# Weighing mutations in a minibinder against LolB

The target is the outer-membrane lipoprotein LolB from Azoarcus sp.

Target sequence: CATPTPRAERAVLREVSAQFFLGGRMSASDGNQGASGRIEWQHDTAGDEVTVYSPLGQIAARLISSPTGAELLTSDGQRYQAENAEALMPRVFGFGVPVSRLAHWVQAAPPPGAEVRELDAAGRPALVIDQGWRVDYLEYPDTRARTLPTRVEVSRGDARIRLIIDQWELLQ

Starting binder sequence: MLTKEEKKLLKILNDTVEFLKGFGGEKSIEALKKSDSNSFLFKMFKKFLEEREEFIKELEERNQ

Here is the predicted structure of the unmutated complex.
Amino acid sequence: CATPTPRAERAVLREVSAQFFLGGRMSASDGNQGASGRIEWQHDTAGDEVTVYSPLGQIAARLISSPTGAELLTSDGQRYQAENAEALMPRVFGFGVPVSRLAHWVQAAPPPGAEVRELDAAGRPALVIDQGWRVDYLEYPDTRARTLPTRVEVSRGDARIRLIIDQWELLQ
Amino acid sequence: MLTKEEKKLLKILNDTVEFLKGFGGEKSIEALKKSDSNSFLFKMFKKFLEEREEFIKELEERNQ
Repeated sequence: CATPTPRAERAVLREVSAQFFLGGRMSASDGNQGASGRIEWQHDTAGDEVTVYSPLGQIAARLISSPTGAELLTSDGQRYQAENAEALMPRVFGFGVPVSRLAHWVQAAPPPGAEVRELDAAGRPALVIDQGWRVDYLEYPDTRARTLPTRVEVSRGDARIRLIIDQWELLQ
Repeated sequence: MLTKEEKKLLKILNDTVEFLKGFGGEKSIEALKKSDSNSFLFKMFKKFLEEREEFIKELEERNQ
């Protein structure tokens, strides 16, 4: 087992951004099989744009959502439409993913109703439980209390997603 | 003898596989090779693994 890490007694207040861009490497598993690729995610109040890249850097899929619907275009020429981005997640990952909650989780800014179960030494979330999902914050870039995480693992049952985030942009 | 470009490609291919092994283990790779998944991410990565194996085979044949 790993040695216990010192934890802060008091959480630092963290702001949530309604708009961001992130880029990074992603792995996903359904408990049996696994896959990796690169992801770029543009999030704002109007919706989401997610681009999935093959390991060789080719665009493999693009998801676009808005208040009126969502669309997934894949490199094999398939086009899928749904009421929202969450309805398309099983087609992408093989399991459901709560996109609106994930936008908070990736920022380490848990939404209302989420339980911050552990803090790290700087008072930042280390473990969050939210709607049956477990969110582990495995790495932040330094010891400053308000930095964005660089390694996040999200899981529920056998479903797992790991993000190694190497690019963050908080947009106005 | 590997060209500069071939060495770089081989590194990318192998690093990607090692990244997944660190997450899901070798069992997840073997399961993926045998799967008939409808989910896009798994289909995409299975194709990547097939292409990597083909590339490696071509390199091995050249050195024989």

All structures and effects on binding here are computed predictions, presumably reasonable but not measured.

## Variant 1: Leu20→Gln

Q: Against the starting design, is Leu20→Gln predicted to give a stronger binder, a weaker binder, or no change?

A: A much stronger binder. In helix 1, leucine rests on the target's Gly34 and Ala35. Glutamine keeps that packing and adds hydrogen bonds to the target's Ala35 backbone and Ser36, probably satisfying polar groups on this strand that leucine cannot. This variant becomes the reference, the design on which further mutations are made.

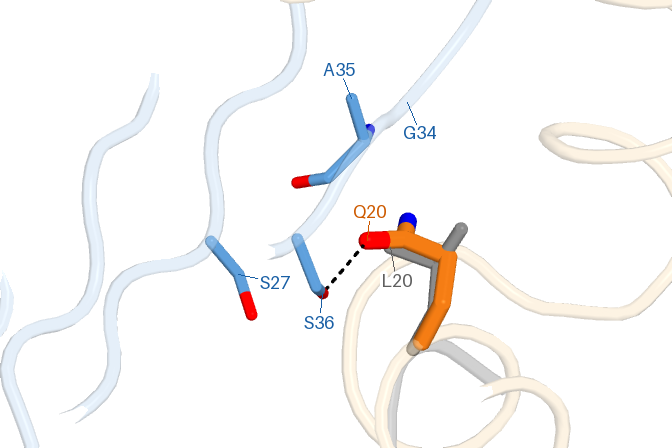
Leu20→Gln, with the old side chain gray, the new one orange, and target residues including Gly34, Ala35 and Ser36 blue. Only one of the repeated predictions is pictured each time, with dashes for its possible hydrogen bonds; the text goes by what most predictions agree on, which may be fewer bonds.

## Variant 2: Phe42→Asn

Q: Would the Phe42→Asn variant be expected to bind less well than the reference?

A: Yes, less well. The ring in helix 3 spreads across target residues Ala28 to Asp30 and Gln33 to Ala35. Asparagine offers only a hydrogen bond to Gln33, apparently too little to replace that broad packing.

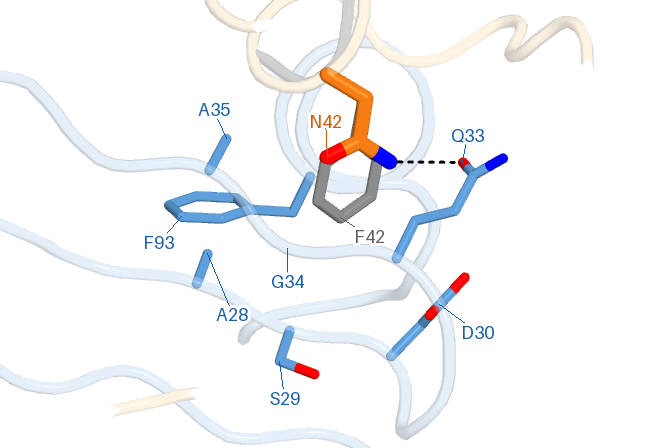
Phe42→Asn beside target Ala28, Ser29, Gln33 and Ala35.

## Variant 3: Met44→Phe

Q: Which direction does predicted binding move with Met44→Phe?

A: Nowhere; it stays flat. Either side chain reaches from helix 3 to the target's Ser54 and Ala60, so the ring seems to do the same job as methionine. The reference keeps Met44.

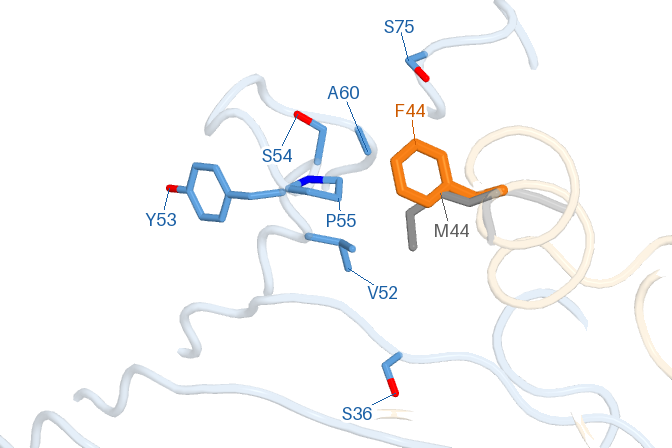
Met44→Phe near target Ser54 and Ala60.

## Variant 4: Phe42→Val

Q: How would you describe the modelled impact of Phe42→Val on binding?

A: Strongly negative, most likely. Valine only grazes the target's Gln33 and Ala35, abandoning most of the surface the ring covers. Together with the asparagine variant, this suggests that the position needs size and reach, which hydrophobicity alone cannot supply.

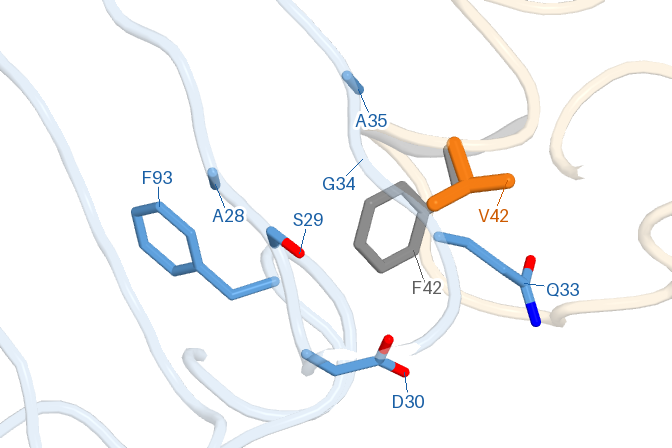
Phe42→Val beside target Ser29, Asp30, Gln33 and Ala35.

## Variant 5: Phe19→Gln

Q: Does the Phe19→Gln variant lose predicted affinity?

A: No, it is preserved. In helix 1, phenylalanine lies against the target's Arg25, Ser36, Arg162 and Ile164. Glutamine still touches Arg25 and Ile164 and hydrogen bonds to target Arg25 and Ser27, plausibly offsetting the reduced packing. The reference keeps Phe19.

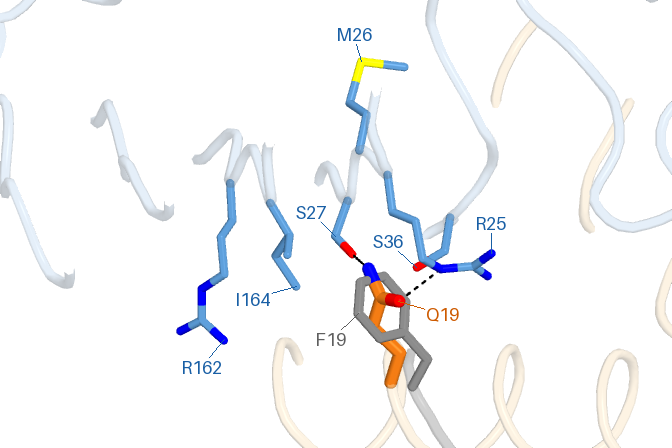
Phe19→Gln among target Arg25, Ser27 and Ile164.

## Variant 6: Phe45→Met

Q: Which predicted bin fits Phe45→Met: stronger binder, weaker binder, or no change?

A: A much weaker binder. This helix 3 ring spans the target's Ala35, Ser36 and Pro55, whereas methionine retains only Ala35. A broad, rigid ring may be needed to bridge strand and loop. Elsewhere, binder Phe19 loses its hold on target Arg162.

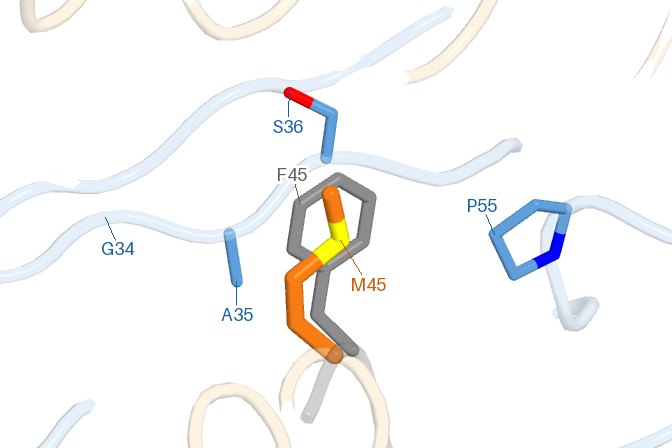
Phe45→Met with target Ala35, Ser36 and Pro55.

## Variant 7: Ile12→Leu

Q: Would the Ile12→Leu variant be predicted to bind less well than the reference?

A: No, about as well. Both isomers merely brush the target's Pro55 and Leu56 from helix 1, so moving a branch probably matters little at this edge of the interface. Ile12 stays in the reference.

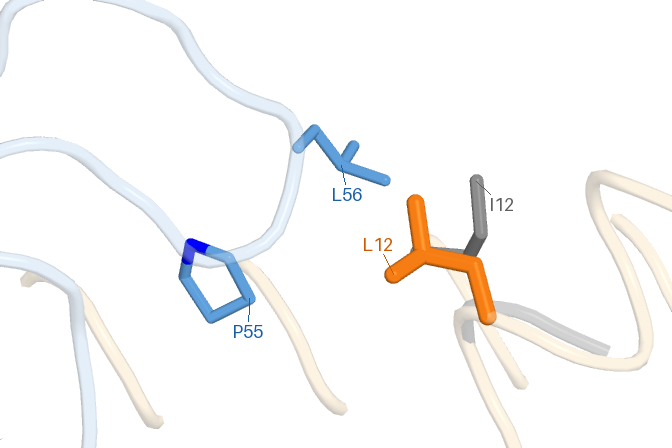
Ile12→Leu near target Pro55 and Leu56.

## Variant 8: Phe19→Glu

Q: Which way does computed binding move with Phe19→Glu?

A: It stays level. Glutamate gives up the ring's packing but forms salt bridges with the target's Arg25 and Arg162. Pairing with these positive charges appears to be an even trade, and the reference is unchanged.

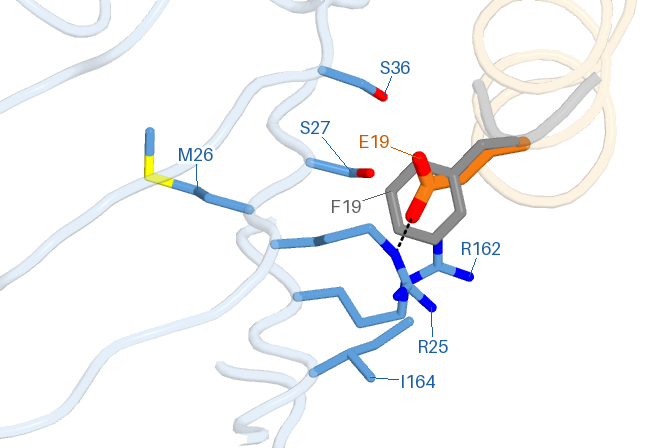
Phe19→Glu beside target Arg25 and Arg162.

## Variant 9: Phe48→Val

Q: How would you describe the predicted impact of Phe48→Val on binding?

A: Negative, most likely. Both residues meet the target's Pro55 from helix 3, but valine offers less surface and generally suits helices poorly, either of which could matter. Binder Leu13 and Thr16 also lose contact with the target's Pro55 and Leu56 loop, while binder Leu9 and Ile12 gain it.

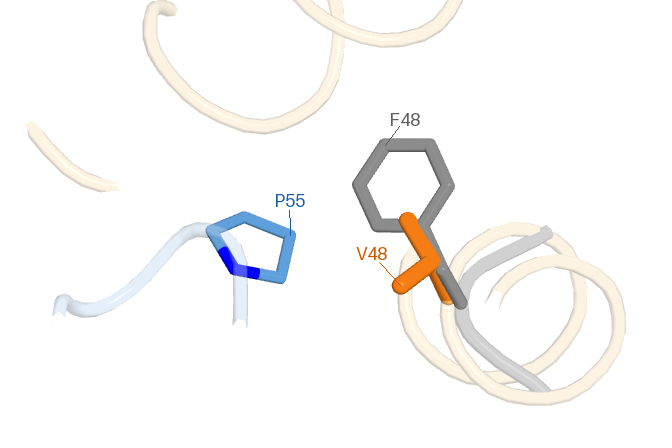
Phe48→Val next to target Pro55.

## Variant 10: Leu13→Met

Q: Is the Leu13→Met variant expected to lose affinity?

A: No, it gains a little. Both side chains reach from helix 1 to the target's Leu56, and flexible methionine may settle against it more comfortably. Binder Phe40 also picks up target Val52. The new reference carries Met13 along with Gln20.

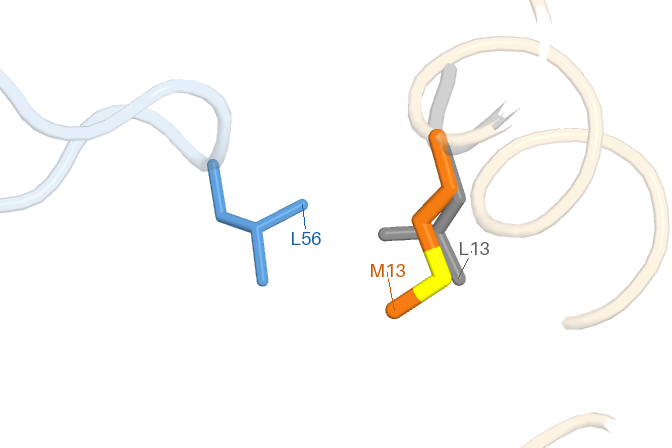
Leu13→Met next to target Leu56.

## Variant 11: Phe23→Gln

Q: Where does the prediction sort Phe23→Gln: stronger binder, weaker binder, or no change?

A: Weaker binder. The helix 1 ring lies across the target's strands, at Ser27 to Ser29 and Arg160 to Arg162. Glutamine keeps Ser27 and hydrogen bonds to Arg162, which seems insufficient compensation. Binder Gln20 also loses its bond to the backbone of target Ala35.

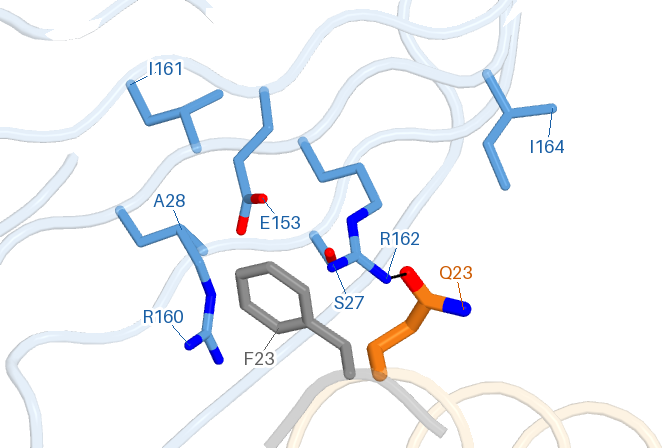
Phe23→Gln among target Ser27, Ala28, Arg160 and Arg162.

## Variant 12: Met13→Ile

Q: Would the Met13→Ile variant be expected to bind less well than the reference?

A: Yes, less well. Isoleucine scarcely reaches the target's Leu56, which both methionine and leucine engage. Branching close to the backbone probably puts its bulk too far from that partner.

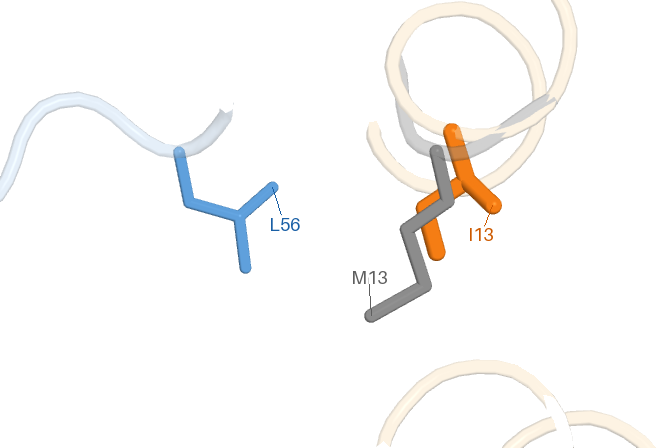
Met13→Ile with target Leu56.

## Variant 13: Phe19→Glu

Q: With Met13 now in the binder, which direction does predicted binding move with Phe19→Glu?

A: Nowhere, once again. Salt bridges to the target's Arg25 and Arg162, this time with packing against Arg25, replace the ring's contacts. The arginines seem to accept either an aromatic or an acidic partner. The reference retains Phe19.

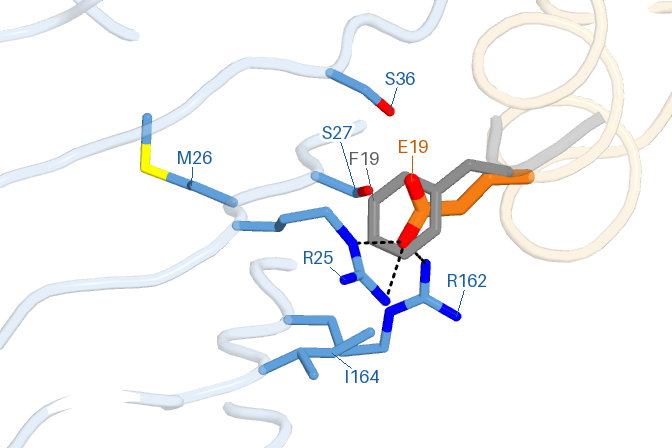
Phe19→Glu among target Arg25, Arg162 and Ile164.

## Variant 14: Phe48→Leu

Q: How would you describe the computed impact of Phe48→Leu on binding?

A: Negative, most likely. In the current reference, the ring touches both Pro55 and Leu56 of the target, while leucine reaches only Pro55. Binder Met13 and Phe45 lose contact with this loop too. Since leucine suits helices well, losing the large ring better explains the leucine and valine results together.

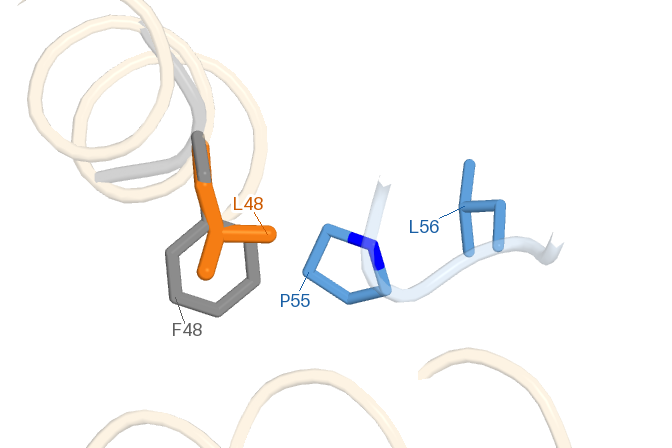
Phe48→Leu beside target Pro55 and Leu56.

## Variant 15: Phe23→Tyr

Q: Does the Phe23→Tyr variant lose predicted affinity?

A: Yes, a great deal. Tyrosine hydrogen bonds to the backbone of target Arg160 and Ile161, but no longer packs against target Ser29 or Ile161. Binder Ser35 also loses its bond to target Gln33. Accommodating the hydroxyl may disturb a close fit, though the contacts do not fully explain so large a drop.

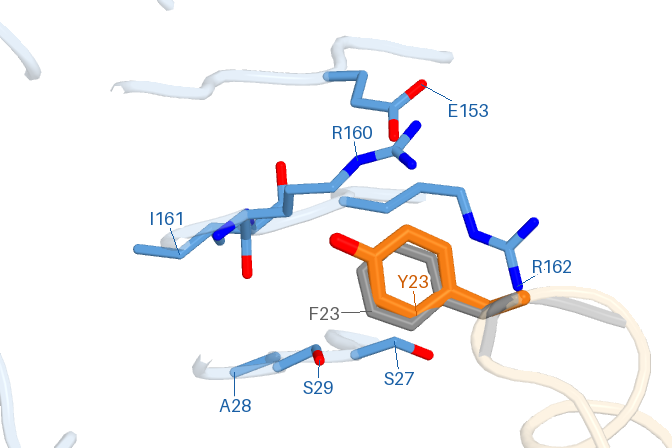
Phe23→Tyr among target Ser29, Arg160, Ile161 and Arg162.

## Variant 16: Phe45→Tyr

Q: Which predicted bin takes Phe45→Tyr: stronger binder, weaker binder, or no change?

A: Weaker binder. Both rings touch the target's Ala35, Ser36 and Pro55, so the contacts leave this unexplained. Possibly the hydroxyl sheds water without gaining a hydrogen bond to the target.

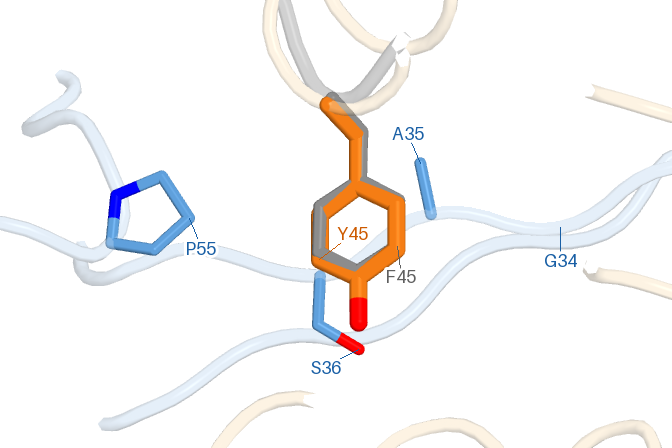
Phe45→Tyr near target Ala35, Ser36 and Pro55.

## Variant 17: Phe40→Ile

Q: Would the Phe40→Ile variant be predicted to bind less well than the reference?

A: No, slightly better. From helix 3, isoleucine keeps the target's Ala61 and Thr74 and trades Val52 and Ala60 for Leu72 and Arg91. Its backbone still bonds to target Arg91, though no longer to Val92. A compact, branched side chain may fit this patch more neatly, and the mutation is kept.

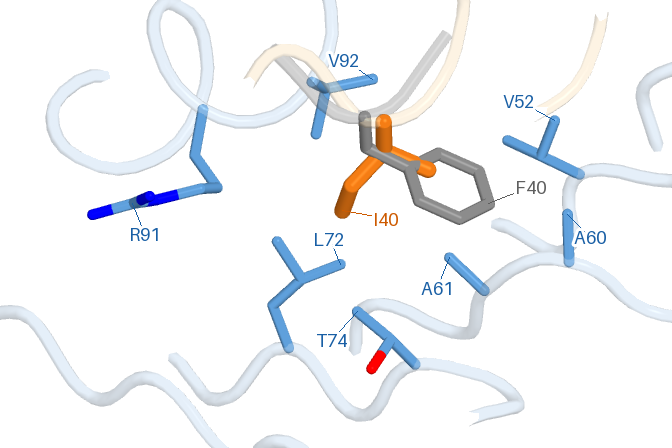
Phe40→Ile among target Ala61, Leu72, Thr74 and Arg91.

## Leu13→Met + Leu20→Gln + Phe40→Ile

The best design in the series combines these mutations and is predicted to bind far better than the start, with a confidently modelled interface. Leu20→Gln supplies the large step, and the others add slight gains.

Final binder sequence: MLTKEEKKLLKIMNDTVEFQKGFGGEKSIEALKKSDSNSILFKMFKKFLEEREEFIKELEERNQ

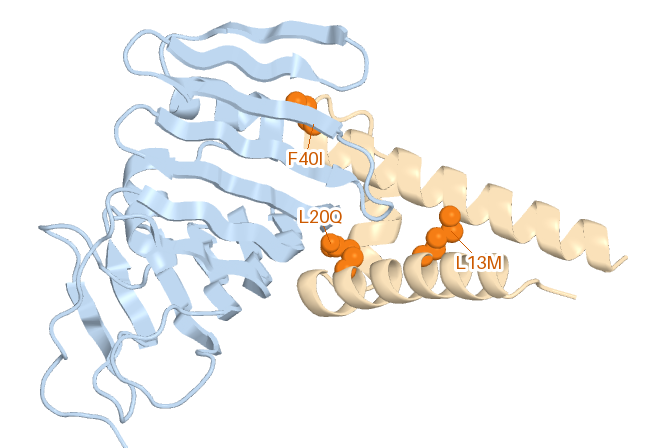
The final complex, with the target pale blue, the binder pale orange, and binder Met13, Gln20 and Ile40 as orange spheres.

The predictions favor a binder whose helices 1 and 3 present broad nonpolar surfaces, with Gln20 hydrogen bonding to the target's strand at Ala35 and Ser36. They favor phenylalanine at binder positions 23 and 42 over the target's strands, and at 45 and 48 against its Pro55 loop. Methionine at binder position 13 and isoleucine at 40 are mildly preferred, while positions 12, 19 and 44 tolerate the alternatives tried.

They disfavor smaller side chains at binder positions 23, 42, 45 and 48, tyrosine at 23 or 45, and isoleucine at 13. At 23 and 42, even new hydrogen bonds are not predicted to repay the lost packing.